Mutating a minibinder against an HTH arsR-type domain-containing protein

The target is an HTH arsR-type domain-containing protein from Thermoprotei.

Target sequence: MSDDIYEALSSLDPVLRHPTRFAIITLLIVSGPQTEGDISKKLRISGGPLSTHIKRLVEAGYVEAKKYPTLRGPRTYIIVTEKGVKAYHEYVSLLERIVDKARRAREKEEKK

Starting minibinder: MSEDDKAIDFLEELLSSVKTQEDFHKLLSSESRERIREELAEILGGESDEEIDKAVDVLRNLVTIRFIRSLR

Computed backbone of the complex, before any changes:
Amino acid sequence: MSDDIYEALSSLDPVLRHPTRFAIITLLIVSGPQTEGDISKKLRISGGPLSTHIKRLVEAGYVEAKKYPTLRGPRTYIIVTEKGVKAYHEYVSLLERIVDKARRAREKEEKK
Amino acid sequence: MSEDDKAIDFLEELLSSVKTQEDFHKLLSSESRERIREELAEILGGESDEEIDKAVDVLRNLVTIRFIRSLR
Repeated sequence: MSDDIYEALSSLDPVLRHPTRFAIITLLIVSGPQTEGDISKKLRISGGPLSTHIKRLVEAGYVEAKKYPTLRGPRTYIIVTEKGVKAYHEYVSLLERIVDKARRAREKEEKK
Repeated sequence: MSEDDKAIDFLEELLSSVKTQEDFHKLLSSESRERIREELAEILGGESDEEIDKAVDVLRNLVTIRFIRSLR
């Protein structure tokens, strides 16, 4: 494993690296604000584990929970913060670097 | 085949295997994690447990991006 890939792996944000939390924040980035019910349904994550992972994202400052009144009573939406957007994009850039390095090595060997 | 070639082939296999919400749910399971880890440990022989665990998470992260973007 090259030094560049090793450095990238060492830099991965452990809050975002967790596959469930990564799925949650990716969905919020792609689709905008969602309720916990929306997230649970779209990702098929049980409510208890989902609530725990959302709390971890809130603690990191990557998302926030906001209540809005609706005809059916208050509903809580999960929203990515500016810090969360920046952290997510930096994380994805590291993922792309890892894949790009491996693919360039593969292309070189195929030419020979 | 180099380790990088085998890892890329495995990533492509995972990307093509996750098409539905049910496939994605299985990808996040501990059972799938262990199967992916076993495959990567064999491909990346000699790496530490920590490095293999991070590589597992990277593969699942990449599949996650592909799947969620496809929900549109």

Every structure and binding effect described here was predicted by computation rather than measured.

The first variant carried A55L, in the binder's fourth helix, and predicted affinity rose. Ala55 had only grazed the target's Leu9, whereas the longer leucine packed against it. The binder's Glu12 also switched its salt bridge from target Arg103 to Arg106. The likeliest source of the gain was the larger nonpolar side chain filling space beside a hydrophobic neighbor. This variant became the template, the design on which further mutations were made.

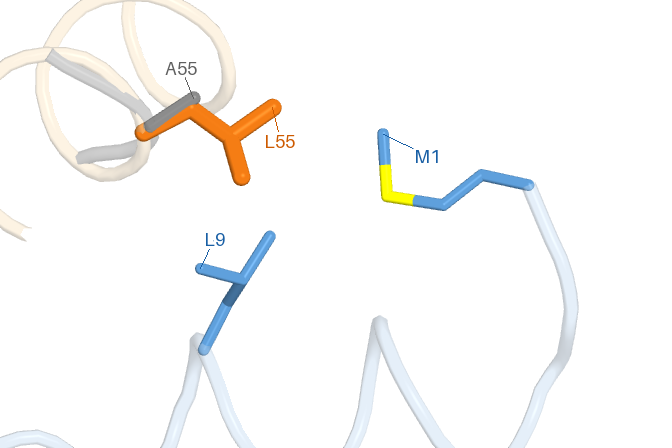
A55L beside target Met1 and Leu9, with the old side chain in gray, the new one in orange and the target's residues in blue. Throughout, dashed lines are the polar contacts of just the one model drawn; the text follows the consensus of the predictions, so the two can differ.

Combining D4I in the first helix with R69V in the fourth gave a variant predicted to bind worse. Ile4 packed against target Ala102 as aspartate had, and Val69, like the arginine before it, only brushed target Val30. Elsewhere, the binder's Glu47 lost touch with target Met1. The added hydrophobicity bought no new packing, but the contacts did not show which mutation did the harm. Neither was kept.

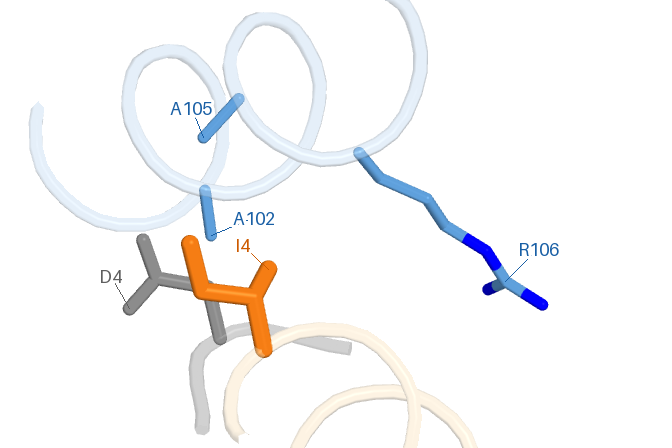
D4I with target Ala102, Ala105 and Arg106.

I8F, in the first helix, left predicted affinity about the same. Ile8 had lain against target Ala102, Arg103 and Arg106, while phenylalanine packed only on Arg106. The binder also lost the contact of Asp4 with target Ala102 and the salt bridge from Glu12 to target Arg106. Arginine has a hydrocarbon stem and a flat end group that can both support an aromatic ring, which may have offset these losses. The template kept isoleucine.

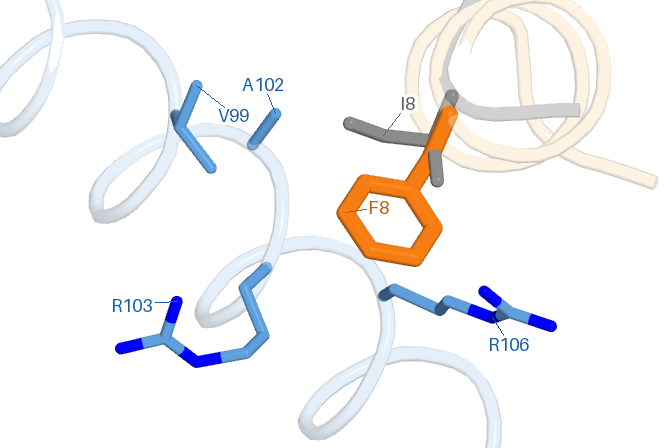
I8F among target Val99, Ala102, Arg103 and Arg106.

With E22D, in the second helix, predicted binding was essentially unchanged. Glu22 had no consistent target contact in this template, and the shorter aspartate formed a salt bridge with target Arg44. Such a bridge may be worth little when water competes for both charges. The mutation was not adopted.

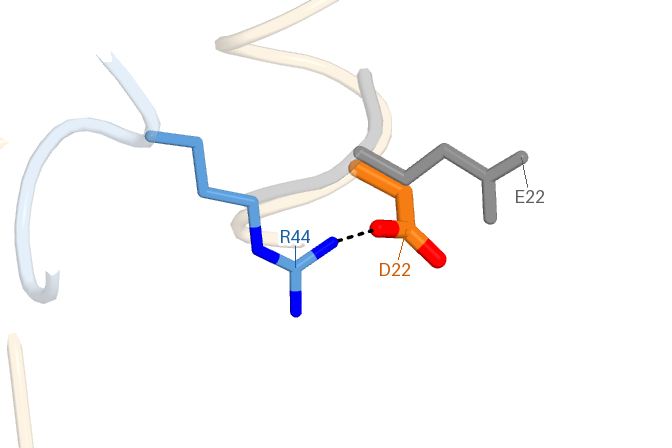
E22D near target Arg44.

The D4P variant was predicted to bind about as well as the template. Asp4 had packed against target Ala102, and proline leaned on target Arg106 instead. The binder's Asp5 was no longer close to the like-charged Glu109 of the target, but its Glu12 lost the salt bridge to target Arg106. Proline is often tolerated at the start of a helix, where its missing backbone hydrogen matters little. Asp4 stayed.

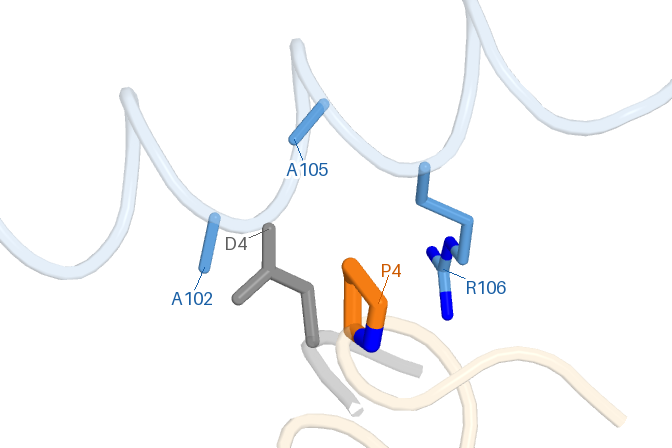
D4P with target Ala102, Ala105 and Arg106.

I8K lowered predicted affinity. Lysine made no lasting contact with the target, giving up isoleucine's packing on Ala102, Arg103 and Arg106. The binder's Asp4 left target Ala102, its Asp9 lost a salt bridge to target Arg106, and its Asp5 moved away from target Glu109. Since phenylalanine had been tolerated here, the likely trouble was replacing a nonpolar side chain with a positive charge beside the target's arginines. The mutation was discarded.

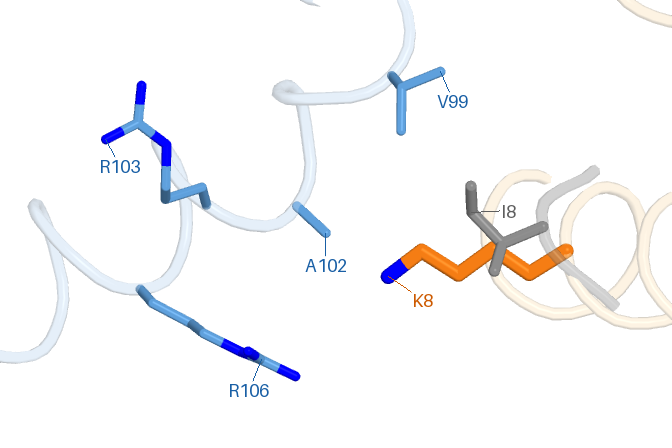
I8K among target Val99, Ala102, Arg103 and Arg106.

Next came R60W in the fourth helix together with R72Y at the binder's C terminus, and predicted affinity fell. Trp60 packed on target Pro19 as arginine had, and Tyr72 packed on target Val30, which Arg72 had scarcely reached. However, the binder's Asp4 and Phe24 lost their packing on target Ala102 and Ala23, respectively, and its Asp5 drew away from target Glu109. The bulky rings may have shifted how the binder sat, though neither could be blamed individually. The template was left as it was.

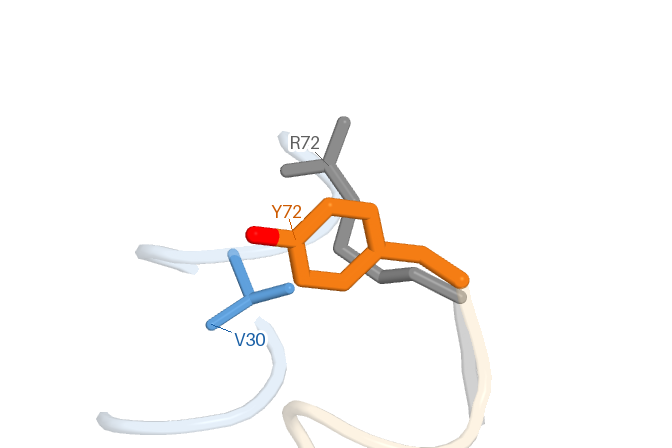
R72Y next to target Val30.

A variant pairing E51T, in the fourth helix, with R72Q was predicted to bind better. Glu51 had packed against target Tyr6, while the smaller threonine made only glancing contact with target Met1, Tyr6 and Leu9. Gln72 packed on target Val30 and hydrogen-bonded to its backbone, where arginine had made only a passing contact. A neutral amide suits such a site because it can pair with a backbone group without burying a charge. That is a plausible explanation, but neither mutation was tested alone, so the gain belonged to the pair. Both entered the template.

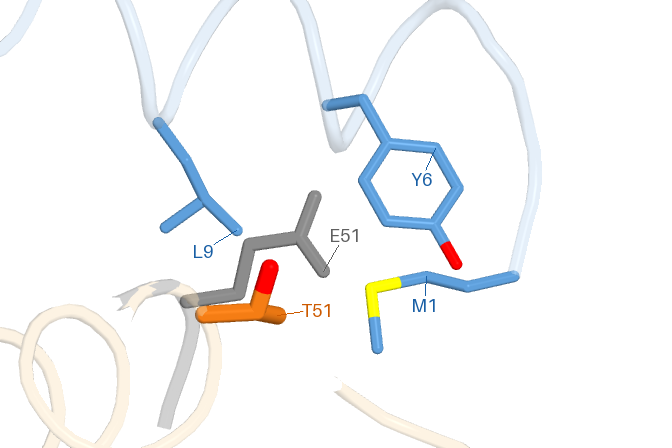
E51T near target Met1, Tyr6 and Leu9.

Q21P in the second helix and L59V in the fourth together made no appreciable difference to predicted affinity. Gln21 had hydrogen-bonded to the backbone of target Lys42 and packed on target Arg44. Proline, having no polar side chain, kept only the packing. Position 59 had no regular target contact as either leucine or valine. The binder's Glu12 gained a salt bridge to target Arg103, which may have compensated for the missing hydrogen bond. The pair was not carried forward.

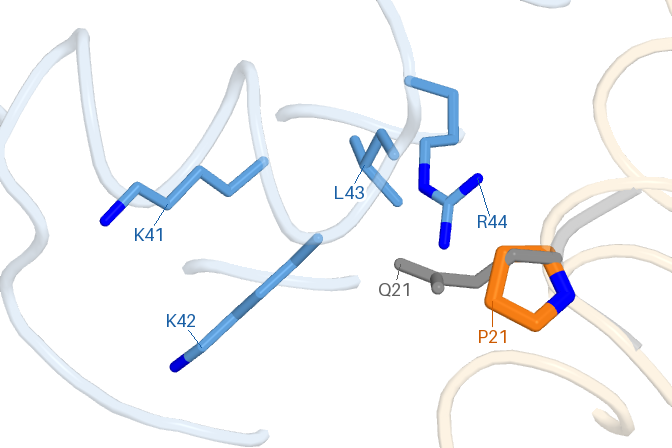
Q21P beside target Lys41, Lys42, Leu43 and Arg44.

Predicted affinity also held steady with D57S, in the fourth helix. Asp57 had packed against target Arg17 and formed a salt bridge with it. Serine kept the packing and offered a hydrogen bond instead, while the binder's Glu12 lost its bridge to target Arg106. A small polar partner for Arg17 appeared to be enough, charged or not. The template retained aspartate.

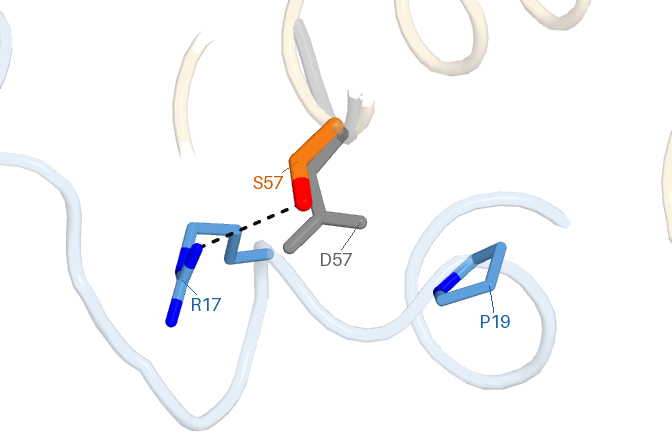
D57S with target Arg17 and Pro19.

K54L, a turn earlier in the same helix, had a neutral effect on predicted binding. Lys54 had packed on target Leu9 while holding its positive charge close to target Arg17. Leucine removed that like-charge pairing and packed on both residues. This looked favorable, and the contacts did not explain the lack of a gain. Lysine remained.

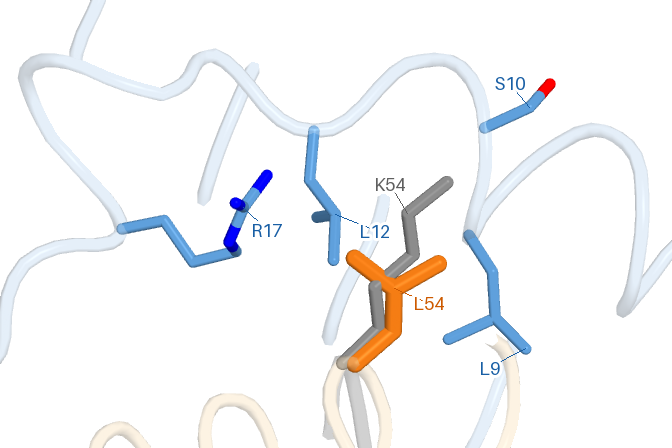
K54L among target Leu9, Ser10, Leu12 and Arg17.

When R60N and I68M were made together in the fourth helix, predicted affinity stayed about level. Asn60 preserved arginine's packing on target Pro19. Ile68 had nestled among target Ala23, Thr26, Leu27, Val30 and Leu43, but methionine kept only Thr26 and Leu27. Along the same helix, the binder's Lys54 gained packing on target Arg17, its Asp57 reached target Pro19, and its Asn61 hydrogen-bonded to the backbone of Arg17. In the binder's second helix, Gln21 and His25 lost their contacts with target Arg44, and Phe24 left target Ala23. These gains and losses may have canceled, and neither mutation was kept.

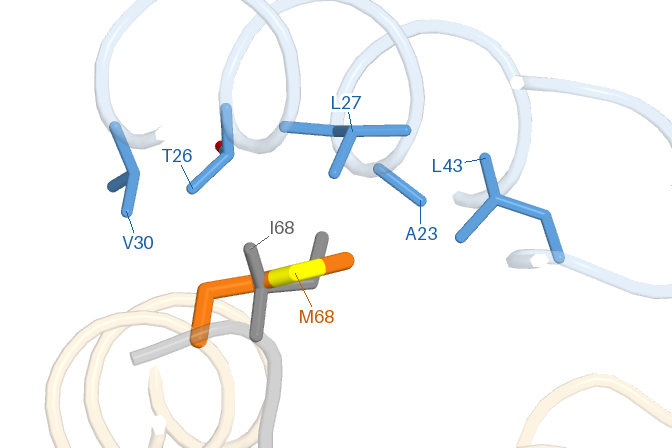
I68M among target Ala23, Thr26, Leu27, Val30 and Leu43.

D9S, in the first helix, neither raised nor lowered predicted affinity noticeably. Asp9 had formed a salt bridge with target Arg106, which serine hardly reached. The binder's Glu12 also paired with that arginine, so the bridge from Asp9 may have been redundant. The template did not change.

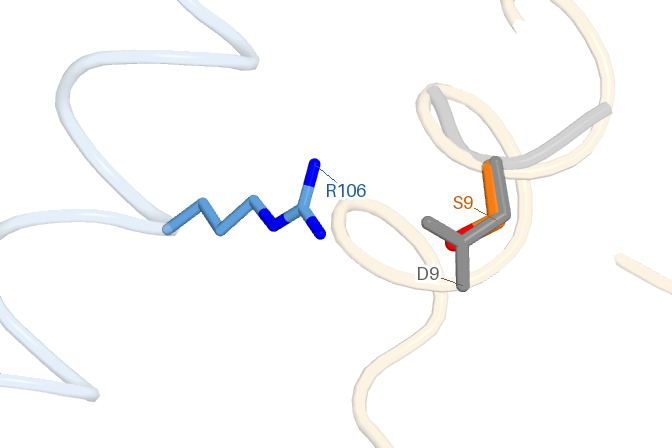
D9S near target Arg106.

The L28E variant, mutated in the second helix, was predicted to bind worse. Leu28 had rested on target Pro19, and glutamate found no stable partner. The binder's nearby Phe24 lost its packing on target Ala23, and its His25 lost a hydrogen bond to the backbone of target Arg44. Farther away, the binder's Ile8 left target Arg103. A carboxylate is a poor match for proline's nonpolar ring, and removing the leucine probably loosened this helix's hold on the target. Leucine was retained.

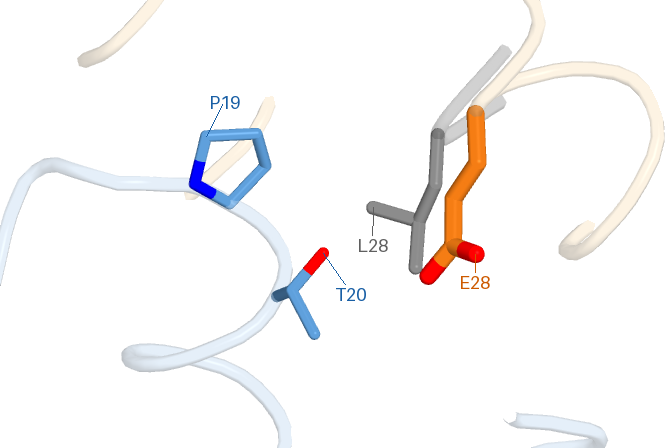
L28E beside target Pro19 and Thr20.

E22D was tried again, now on the template containing E51T and R72Q, and predicted affinity was again about unchanged. This time Glu22 already formed a salt bridge with target Arg44, and aspartate preserved it. The binder's Asp5 moved away from target Glu109, and its Glu12 lost the bridge to target Arg106. Either acid seemed to serve at position 22, and glutamate stayed.

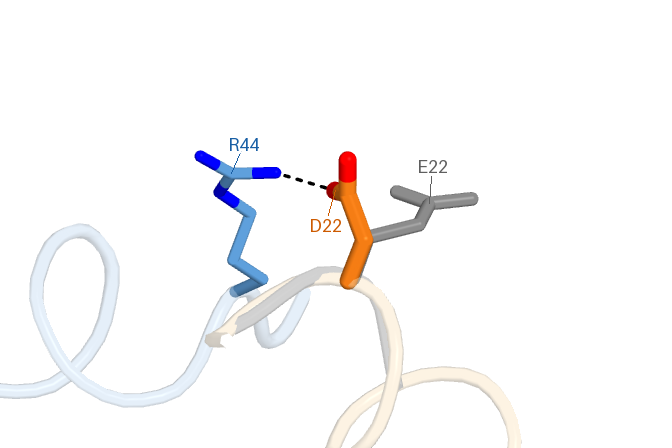
E22D with target Arg44.

E47D, in the loop before the fourth helix, gave predicted binding on a par with the template. Glu47 had packed on target Met1 and Tyr6 and hydrogen-bonded to the tyrosine. The shorter aspartate kept both interactions with Tyr6 but no longer packed on Met1, suggesting that the methionine contact contributed little. The mutation was not taken up.

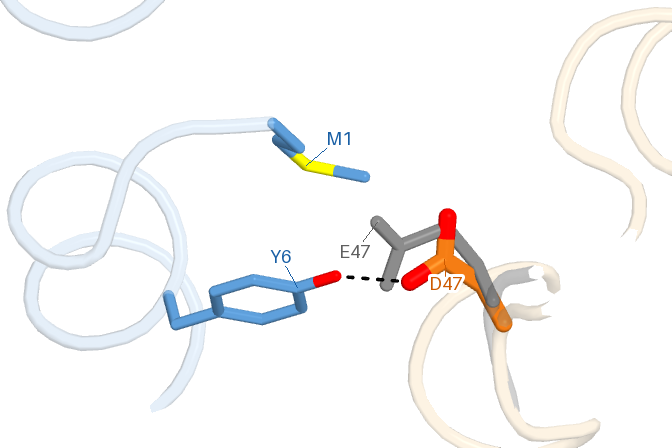
E47D near target Met1 and Tyr6.

The best design overall carried E51T, A55L and R72Q. It was predicted to bind better than the starting minibinder, and its interface was modeled with confidence.

Final minibinder: MSEDDKAIDFLEELLSSVKTQEDFHKLLSSESRERIREELAEILGGESDETIDKLVDVLRNLVTIRFIRSLQ

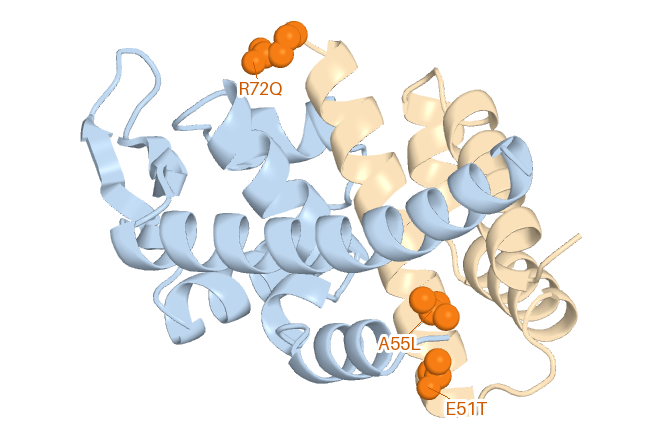
The final complex, with the target in pale blue, the binder in pale orange and the side chains that differ from the start as orange spheres.

For this target, the predictions favored a largely nonpolar face on the binder's fourth helix. Leucine suited position 55 better than alanine, reaching target Met1 and Leu9. The binder's Val58, Leu62, Thr64 and Ile65 covered the target surface formed by Phe22, Ala23, Val92, Leu95, Ile98 and Val99, and its Asn61 hydrogen-bonded to target Tyr91. These positions were never mutated, so their importance rests on modeled contacts alone. The binder's Ile68 extended that face toward target Leu27 and Val30. At the ends of the helix, the predictions favored Thr51 combined with Gln72, whose amide reached the backbone of target Val30.

The flanking helices were predicted to need nonpolar side chains too: isoleucine or phenylalanine at binder position 8, by target Arg106, and leucine at 28, against target Pro19. The acidic binder positions 9, 22, 47 and 57 accepted the small polar or acidic replacements tried, with no predicted gain. The changes to avoid, by these predictions, were lysine at position 8, glutamate at 28, and the combinations of D4I with R69V and R60W with R72Y.